The target was FabR, an HTH-type transcriptional repressor from Dietzia, possibly represented by a single domain: MADGKSRAEKKRHTRSLIVAAAREKVATTGYHALAVRETARAAGVVPTGFYRHFESIEDLAIVVAEGTAATLARTVAEMIAEDPILETWPDVIVAAGRSDPHEWPALMRGLLDFDHPAYPVVAGAVSDAHRRIAITLSRMPELEGRSPDDVDALADIVVYDLMRTAIAAARGDGDADMECRHRLSAILC

The starting binder was a nanobody, numbered sequentially along its chain: QVQLQESGGGLVQPGGSLRLSCAASGSTIEDHNVGWYRQAPGKQREPVAISLGDRRTAYAEPVKGRFTISRDNAQNKVYLQMNSLKPEDTAVYYCWLWQFGSAKLSWGQGTQVTVSS

The two are predicted to dock like this:
Amino acid sequence: MADGKSRAEKKRHTRSLIVAAAREKVATTGYHALAVRETARAAGVVPTGFYRHFESIEDLAIVVAEGTAATLARTVAEMIAEDPILETWPDVIVAAGRSDPHEWPALMRGLLDFDHPAYPVVAGAVSDAHRRIAITLSRMPELEGRSPDDVDALADIVVYDLMRTAIAAARGDGDADMECRHRLSAILC
Amino acid sequence: QVQLQESGGGLVQPGGSLRLSCAASGSTIEDHNVGWYRQAPGKQREPVAISLGDRRTAYAEPVKGRFTISRDNAQNKVYLQMNSLKPEDTAVYYCWLWQFGSAKLSWGQGTQVTVSS
Repeated sequence: MADGKSRAEKKRHTRSLIVAAAREKVATTGYHALAVRETARAAGVVPTGFYRHFESIEDLAIVVAEGTAATLARTVAEMIAEDPILETWPDVIVAAGRSDPHEWPALMRGLLDFDHPAYPVVAGAVSDAHRRIAITLSRMPELEGRSPDDVDALADIVVYDLMRTAIAAARGDGDADMECRHRLSAILC
Repeated sequence: QVQLQESGGGLVQPGGSLRLSCAASGSTIEDHNVGWYRQAPGKQREPVAISLGDRRTAYAEPVKGRFTISRDNAQNKVYLQMNSLKPEDTAVYYCWLWQFGSAKLSWGQGTQVTVSS
């Protein structure tokens, strides 16, 4: 046989194309712009073919949001595994931003689309990131004199700077790591 | 596997109150993010209230000051107290849970709230 792909392999490939098209649309236009016909066309299927993979456009939106949440969680896990924080975090963040140009913009779009069913996924991921970073910051000797409320506020700032830096890197900003390092030094020292 | 079951919906006159309850099983709600969405006929689901694992809360603008989300970690339940109800609040209300660490969202089956004179 010249073609080695099975029906299951073709179905998984088609599903991945649908998800990728949706992620790009979310990154550029937001969650409310997702539509079955447009997403199906971008993946090379007719609209009835979409329903072989997803029950609704909202189910697809949730899958896209879960992908962005997983990317944030993985990036934060990589950051907090590293010592020292100021020397390594900007590099981890920039690498994450460059790995997929649509994941980080799509994550940020989810935070802006607070009236969309995807929002609890994105908000949850950001809340989880905040808690992990706050725990890490609370253990820094440089912050020992800070109140718990101050540490929580600093963690919130770091989470949003993480997203800002990853998006800048995704867009090809060559200064993203240097600017991130400067901002982190300014607020944590 | 997390399962969520809503209750407390029903028919109420404008200006009335209802208290929705959501019972969780298969996971504790403690340390996880929980919330409520609603879906009116012919519309997309929209957020109502969120309670984060650190107990911070947020509300959609149309319900601020009228609705209150709360938790009972010991009974593993989430509540939505709805006061000063309006016809515009008519919808199916869904409880949701976001599991910390697993990055997984679970939804309940929904409970109908109808506000009519």

The site on FabR was mostly helical, taking in Glu58 to Ala73, Tyr119 to Arg132 and Asp156, plus a loop from Phe114 to Pro117. All structures and binding effects here are model predictions, and experiments might show otherwise. The starting nanobody, which served as the first running best, had no reliable pose on the target.

## Design 1: changes in every CDR

The combination p.Asp31Glu/p.Arg56Tyr/p.Phe100Met/p.Leu105Phe was expected to hurt binding. It lengthened an acid in CDR1, removed a positive charge from CDR2 and exchanged two hydrophobic residues in CDR3. No dependable pose emerged, so contacts could not explain the result.

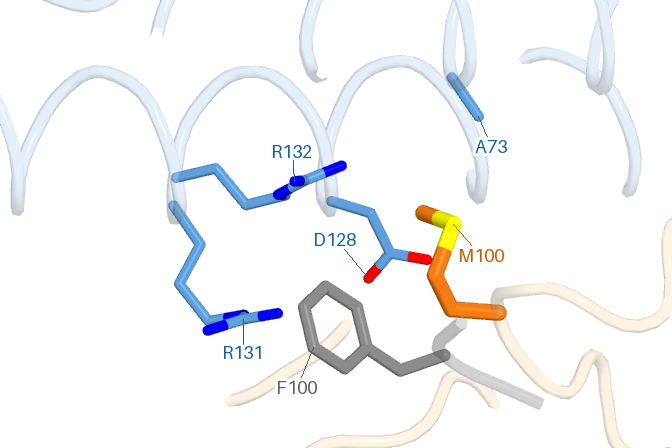
Binder p.Phe100Met near target Ala73, Asp128, Arg131 and Arg132, with the old side chain gray, the new one orange and target residues blue. Dashes in these pictures mark polar contacts in a single prediction; a bond that most other predictions lack is treated as absent in the text.

## Design 2: arginine at 98

On its own, p.Trp98Arg was expected to hurt. A large aromatic side chain in CDR3 became flexible and charged, and the nanobody's placement stayed uncertain.

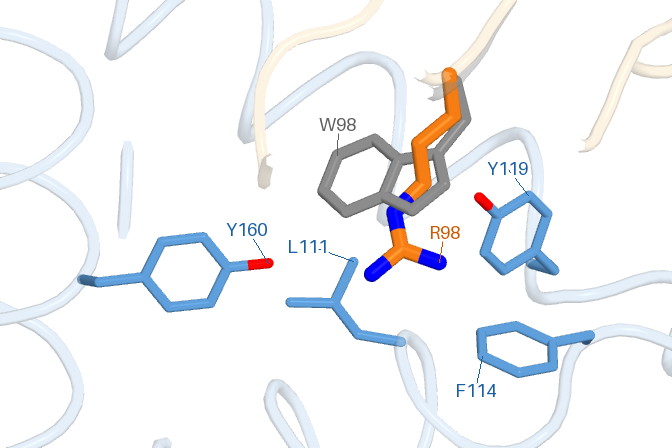
Binder p.Trp98Arg near target Leu111, Phe114, Tyr119 and Tyr160, with the old binder laid onto the new pose.

## Design 3: CDR2 and CDR3 together

With p.Leu52Gly/p.Gly53Ala/p.Gly101Arg/p.Leu105Asn, the expected effect was harmful. Two leucines gave up their hydrophobic bulk and two glycines gained side chains. There was no trustworthy pose to interpret, and no single mutation could be blamed.

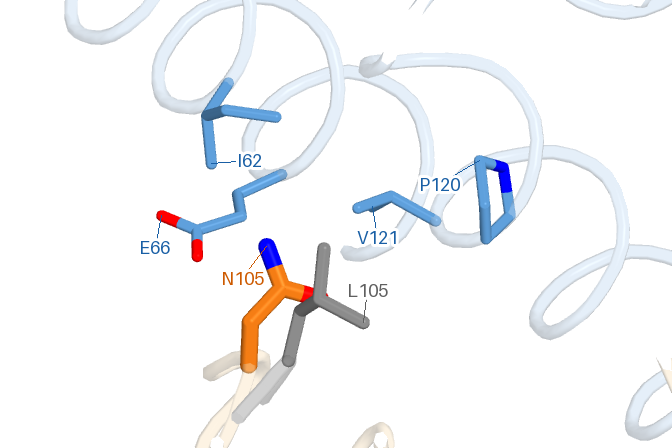
Binder p.Leu105Asn near target Ile62, Glu66, Pro120 and Val121.

## Design 4: leucine at 101

The mutation p.Gly101Leu was expected to hurt. Glycine allows backbone shapes that leucine disfavors, which may have mattered in CDR3, but neither version docked convincingly.

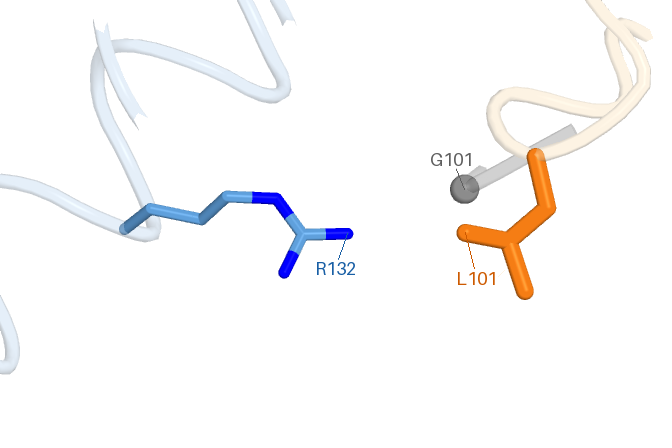
Binder p.Gly101Leu near target Arg132.

## Design 5: leucine at 33

In CDR1, p.Asn33Leu was expected to hurt binding. It traded a hydrogen-bonding amide for a hydrocarbon of similar size, and the pose remained unresolved.

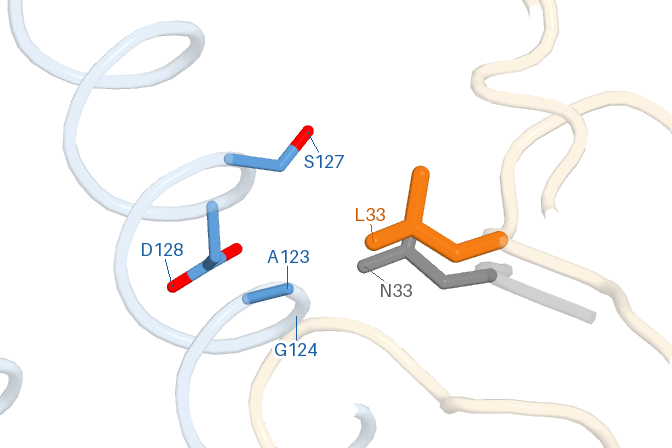
Binder p.Asn33Leu near target Ala123, Gly124, Ser127 and Asp128.

## Design 6: tryptophan at 31

Also in CDR1, p.Asp31Trp was expected to do harm. Replacing a small acid with a large ring system yielded no credible interface to explain why.

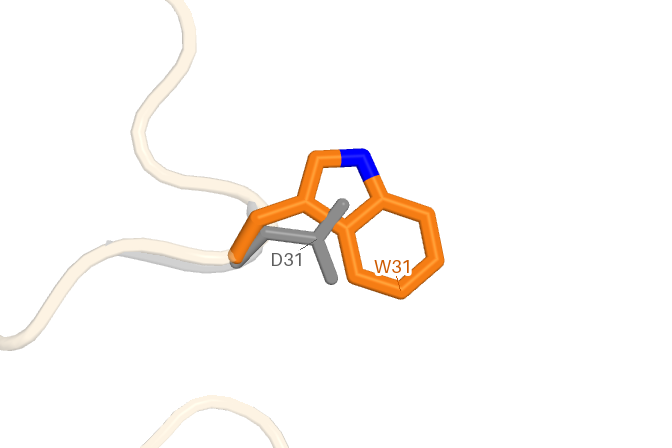
Binder p.Asp31Trp, with the old binder laid onto the new pose and no target residue close enough to draw.

## Design 7: aromatics and valines

Together, p.Gly53Phe/p.Asp54Trp/p.Phe100Val/p.Leu105Val were expected to hurt. CDR2 gained two aromatics while two CDR3 side chains shrank. The binding geometry was still uncertain, and the starting sequence remained the running best.

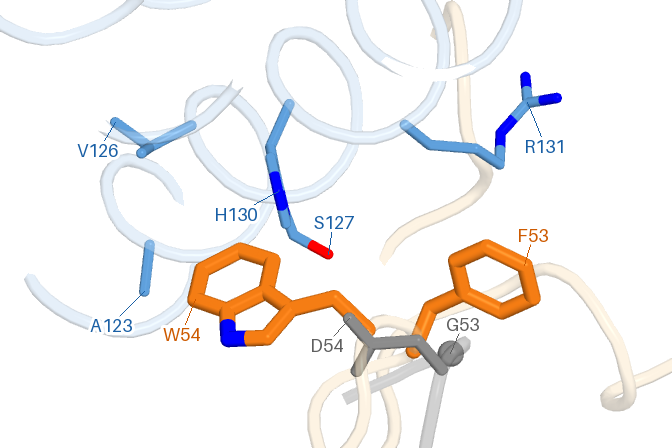
Binder p.Gly53Phe/p.Asp54Trp near target Ala123, Val126, Ser127, His130 and Arg131.

## Design 8: tyrosine at 98

The mutation p.Trp98Tyr was expected to help greatly, and it became the running best. The nanobody now had a well-defined pose, with Tyr98 resting against target Val121, Gly124 and Ala125.

Glycine and alanine leave a helix surface open enough for a ring to lie close. Tyrosine plausibly fitted there better than the bulkier tryptophan, while providing a flat, uncharged face that arginine had lacked.

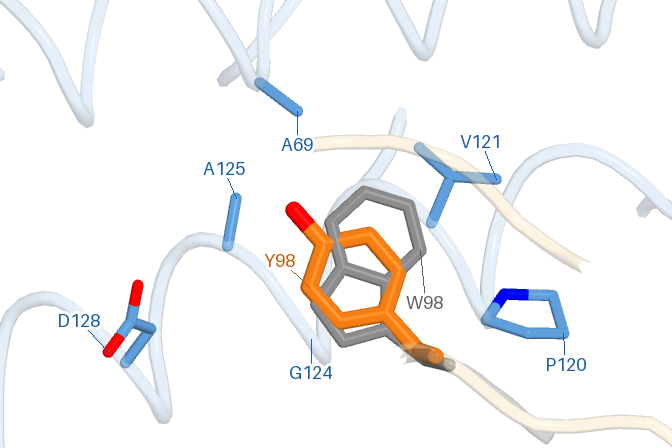
Binder p.Trp98Tyr near target Ala69, Pro120, Val121, Gly124, Ala125 and Asp128.

## Design 9: glycine at 100

Next came p.Phe100Gly, which was expected to hurt badly. In CDR3, Phe100 had lain against target Ser127, Asp128 and Arg131, whereas glycine offered only a backbone hydrogen bond to Asp128.

Binder Asn33 gained contact with target Gly124, and Leu52 with Ala123. However, Gly101 lost its backbone hydrogen bond to target Asp128, and Gln44 and Lys104 came away from target Glu58 and Glu66. Removing the ring seemed to disturb the interface well beyond its own position.

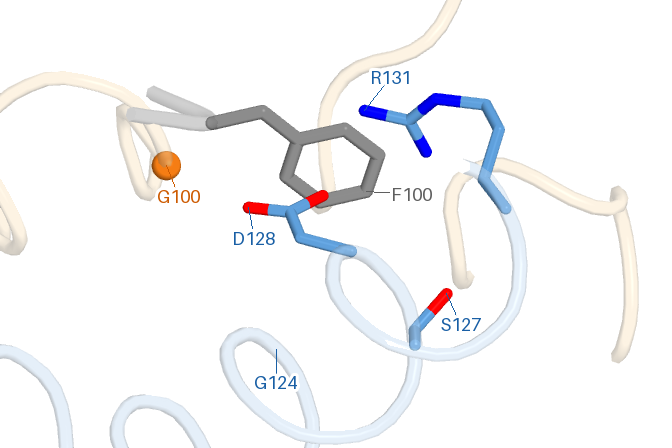
Binder p.Phe100Gly near target Gly124, Ser127, Asp128 and Arg131.

## Design 10: aspartate at 33

For p.Asn33Asp, the expectation was that binding would be hurt severely. Asn33 had formed a hydrogen bond with target Ser127, and with aspartate the reliable pose disappeared. The two side chains have nearly the same shape, so the lost hydrogen-bond donor or a new negative charge near target Asp128 may have been responsible.

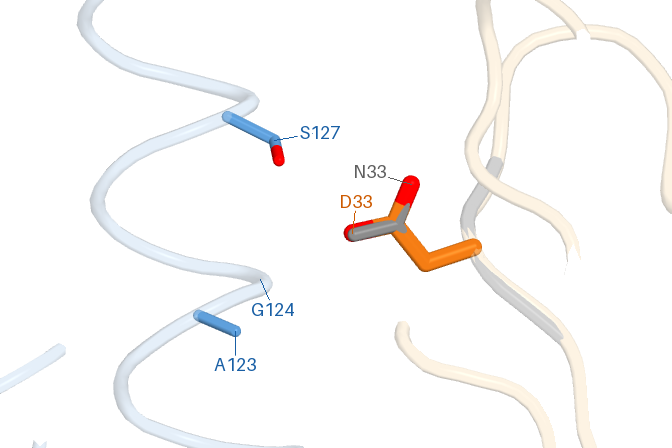
Binder p.Asn33Asp near target Ala123, Gly124 and Ser127, with the variant laid onto the earlier design's pose.

## Design 11: leucine at 100

The substitution p.Phe100Leu was expected to hurt a great deal. Leucine kept contact with target Ser127 and Asp128 but touched Gly124 in place of Arg131.

Binder Tyr37 and Ile50 picked up target His116 and Tyr119, while Tyr98 lost target Ala125 and Ala103 lost Ala69 and Ala70. Hydrophobicity alone apparently could not keep CDR3 seated in the same way.

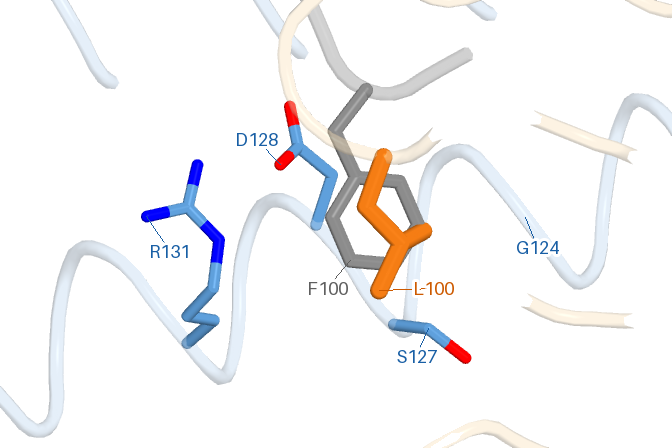
Binder p.Phe100Leu near target Gly124, Ser127, Asp128 and Arg131.

## Design 12: tyrosine at 100

With p.Phe100Tyr, the expected harm was large. Tyrosine stayed against target Asp128 and Arg131 and added a hydrogen bond to Arg131, but it left Ser127. Binder Asn33 gained contact with target Gly124, while Gly101 lost its backbone bond to Asp128.

The hydroxyl may have shifted the ring and its loop, though these modest changes did not fully explain so large a drop. Phe100 stayed in the running best.

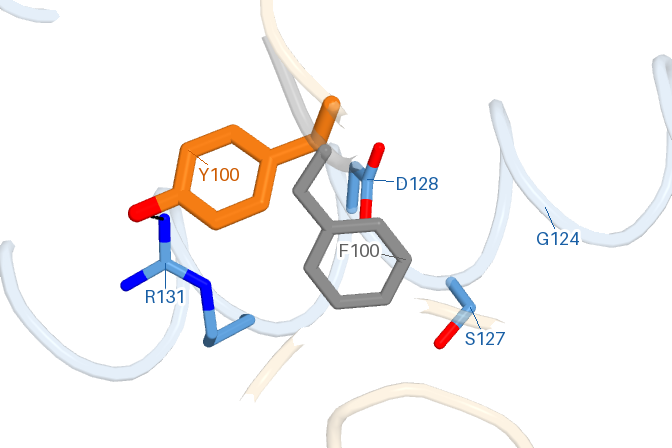
Binder p.Phe100Tyr near target Gly124, Ser127, Asp128 and Arg131.

## Design 13: glutamine at 58

In CDR2, p.Ala58Gln was expected to help substantially, and it joined Tyr98 in the running best. Alanine had made no lasting contact, whereas the longer glutamine reached target Tyr119 and formed a hydrogen bond. Binder Ile50 also settled against Tyr119, and framework Pro47 against target Pro120. The amide probably helped secure this edge of the interface.

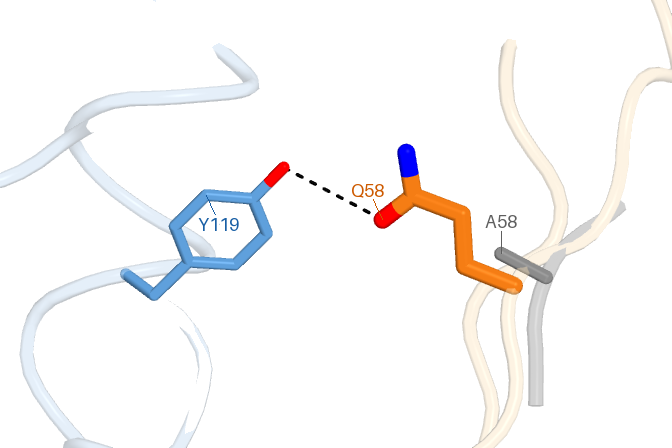
Binder p.Ala58Gln near target Tyr119.

## Design 14: changes along CDR3

The set p.Tyr98Trp/p.Gly101Arg/p.Ala103Met/p.Leu105Asn was expected to hurt heavily, and the pose became unreliable again.

Every replaced residue had been making contact. Besides Tyr98 on its helix patch and Gly101 bonded to target Asp128, Ala103 had nestled against target Ala69 and Ala70. Leu105 had touched target Pro120 and Val121, with a backbone hydrogen bond to Glu66. Restoring tryptophan was a likely contributor, given design 8, but crowding at 101 or 103 and lost hydrophobic contact at 105 could also have mattered.

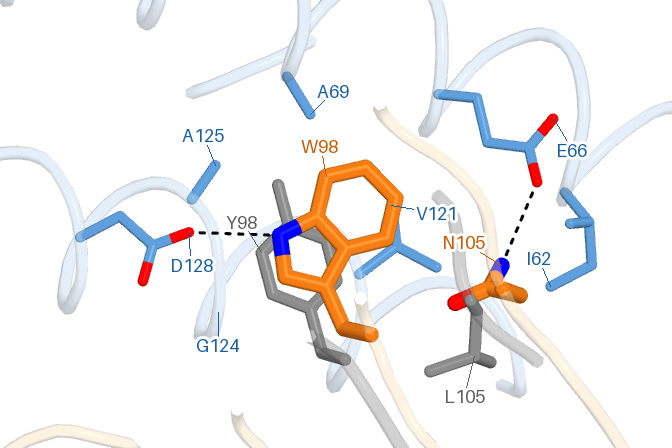
Binder p.Tyr98Trp/p.Leu105Asn near target Ile62, Glu66, Ala69, Val121, Gly124, Ala125 and Asp128.

## Design 15: CDR1 and CDR3 together

The combination p.Asp31Gly/p.Asn33Ser/p.Phe100Gly/p.Gly101Asp was expected to help, and it became the running best. Asp31 had lacked a stable contact, while the hydrogen bonds from Asn33 and Gly101 and the ring packing of Phe100 were all given up. The new residues only grazed the target: Gly31 at Arg131, Ser33 at Gly124 and Ser127, Gly100 at Ala73, Asp128 and Arg132, and Asp101 at Arg132.

The gains appeared in CDR2, where Leu52 now leaned on target Ala123 and Ser127, and Arg55 on His130. Smaller side chains may have let that loop approach, and Asp101 may have suited the nearby positive charge. No mutation could take individual credit, and p.Phe100Gly had been expected to hurt when made alone, before Gln58 arrived.

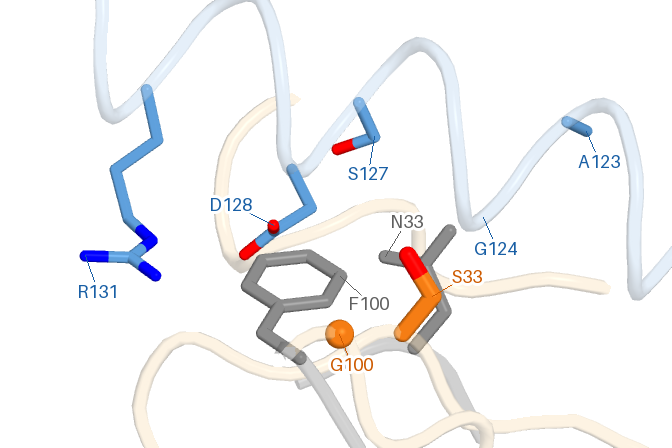
Binder p.Asn33Ser/p.Phe100Gly near target Ala123, Gly124, Ser127, Asp128 and Arg131.

## What the predictions favored

Design 15 was the best overall, with a confidently modelled interface and far better predicted binding than the start. It carried p.Asp31Gly/p.Asn33Ser/p.Ala58Gln/p.Trp98Tyr/p.Phe100Gly/p.Gly101Asp.

Its sequence was: QVQLQESGGGLVQPGGSLRLSCAASGSTIEGHSVGWYRQAPGKQREPVAISLGDRRTQYAEPVKGRFTISRDNAQNKVYLQMNSLKPEDTAVYYCWLYQGDSAKLSWGQGTQVTVSS

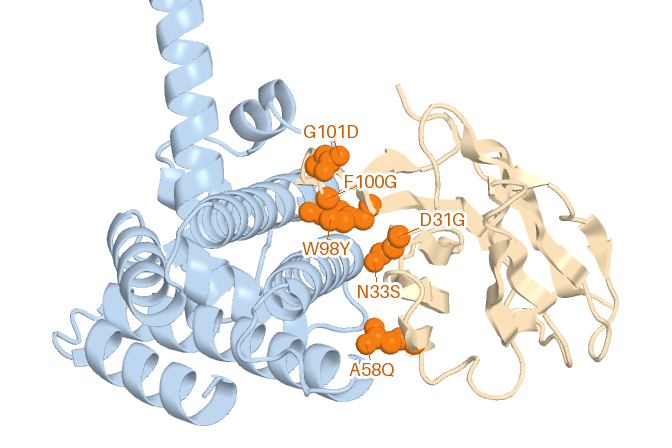
The final complex, with the target pale blue, the binder pale orange and side chains that differ from the start as orange spheres.

The predictions most clearly favored tyrosine at binder position 98, against target Ala69, Val121, Gly124 and Ala125, and glutamine at 58, hydrogen bonding to target Tyr119 and touching Phe114.

Supporting contacts were not tested individually. Binder Tyr37, Pro47, Ile50 and Trp96 covered the target stretch from Asp115 to Pro120 with rings and hydrocarbon, while Gln44 met target Glu58 and Pro117. Small Ala103 fitted against target alanines, and hydrophobic Leu52, Leu105 and Trp107 met target Ala123, Val121 and Ile62, respectively. Positive side chains paired with the target's acids: Arg55 and Arg56 with Asp156, and Lys104 with Glu66.

The predictions argued against tryptophan or arginine at binder position 98, and against leucine or aspartate at 33. At 100, phenylalanine beat every lone replacement tried, and glycine was favored only in the company of Gly31, Ser33 and Asp101, with Gln58 already in place.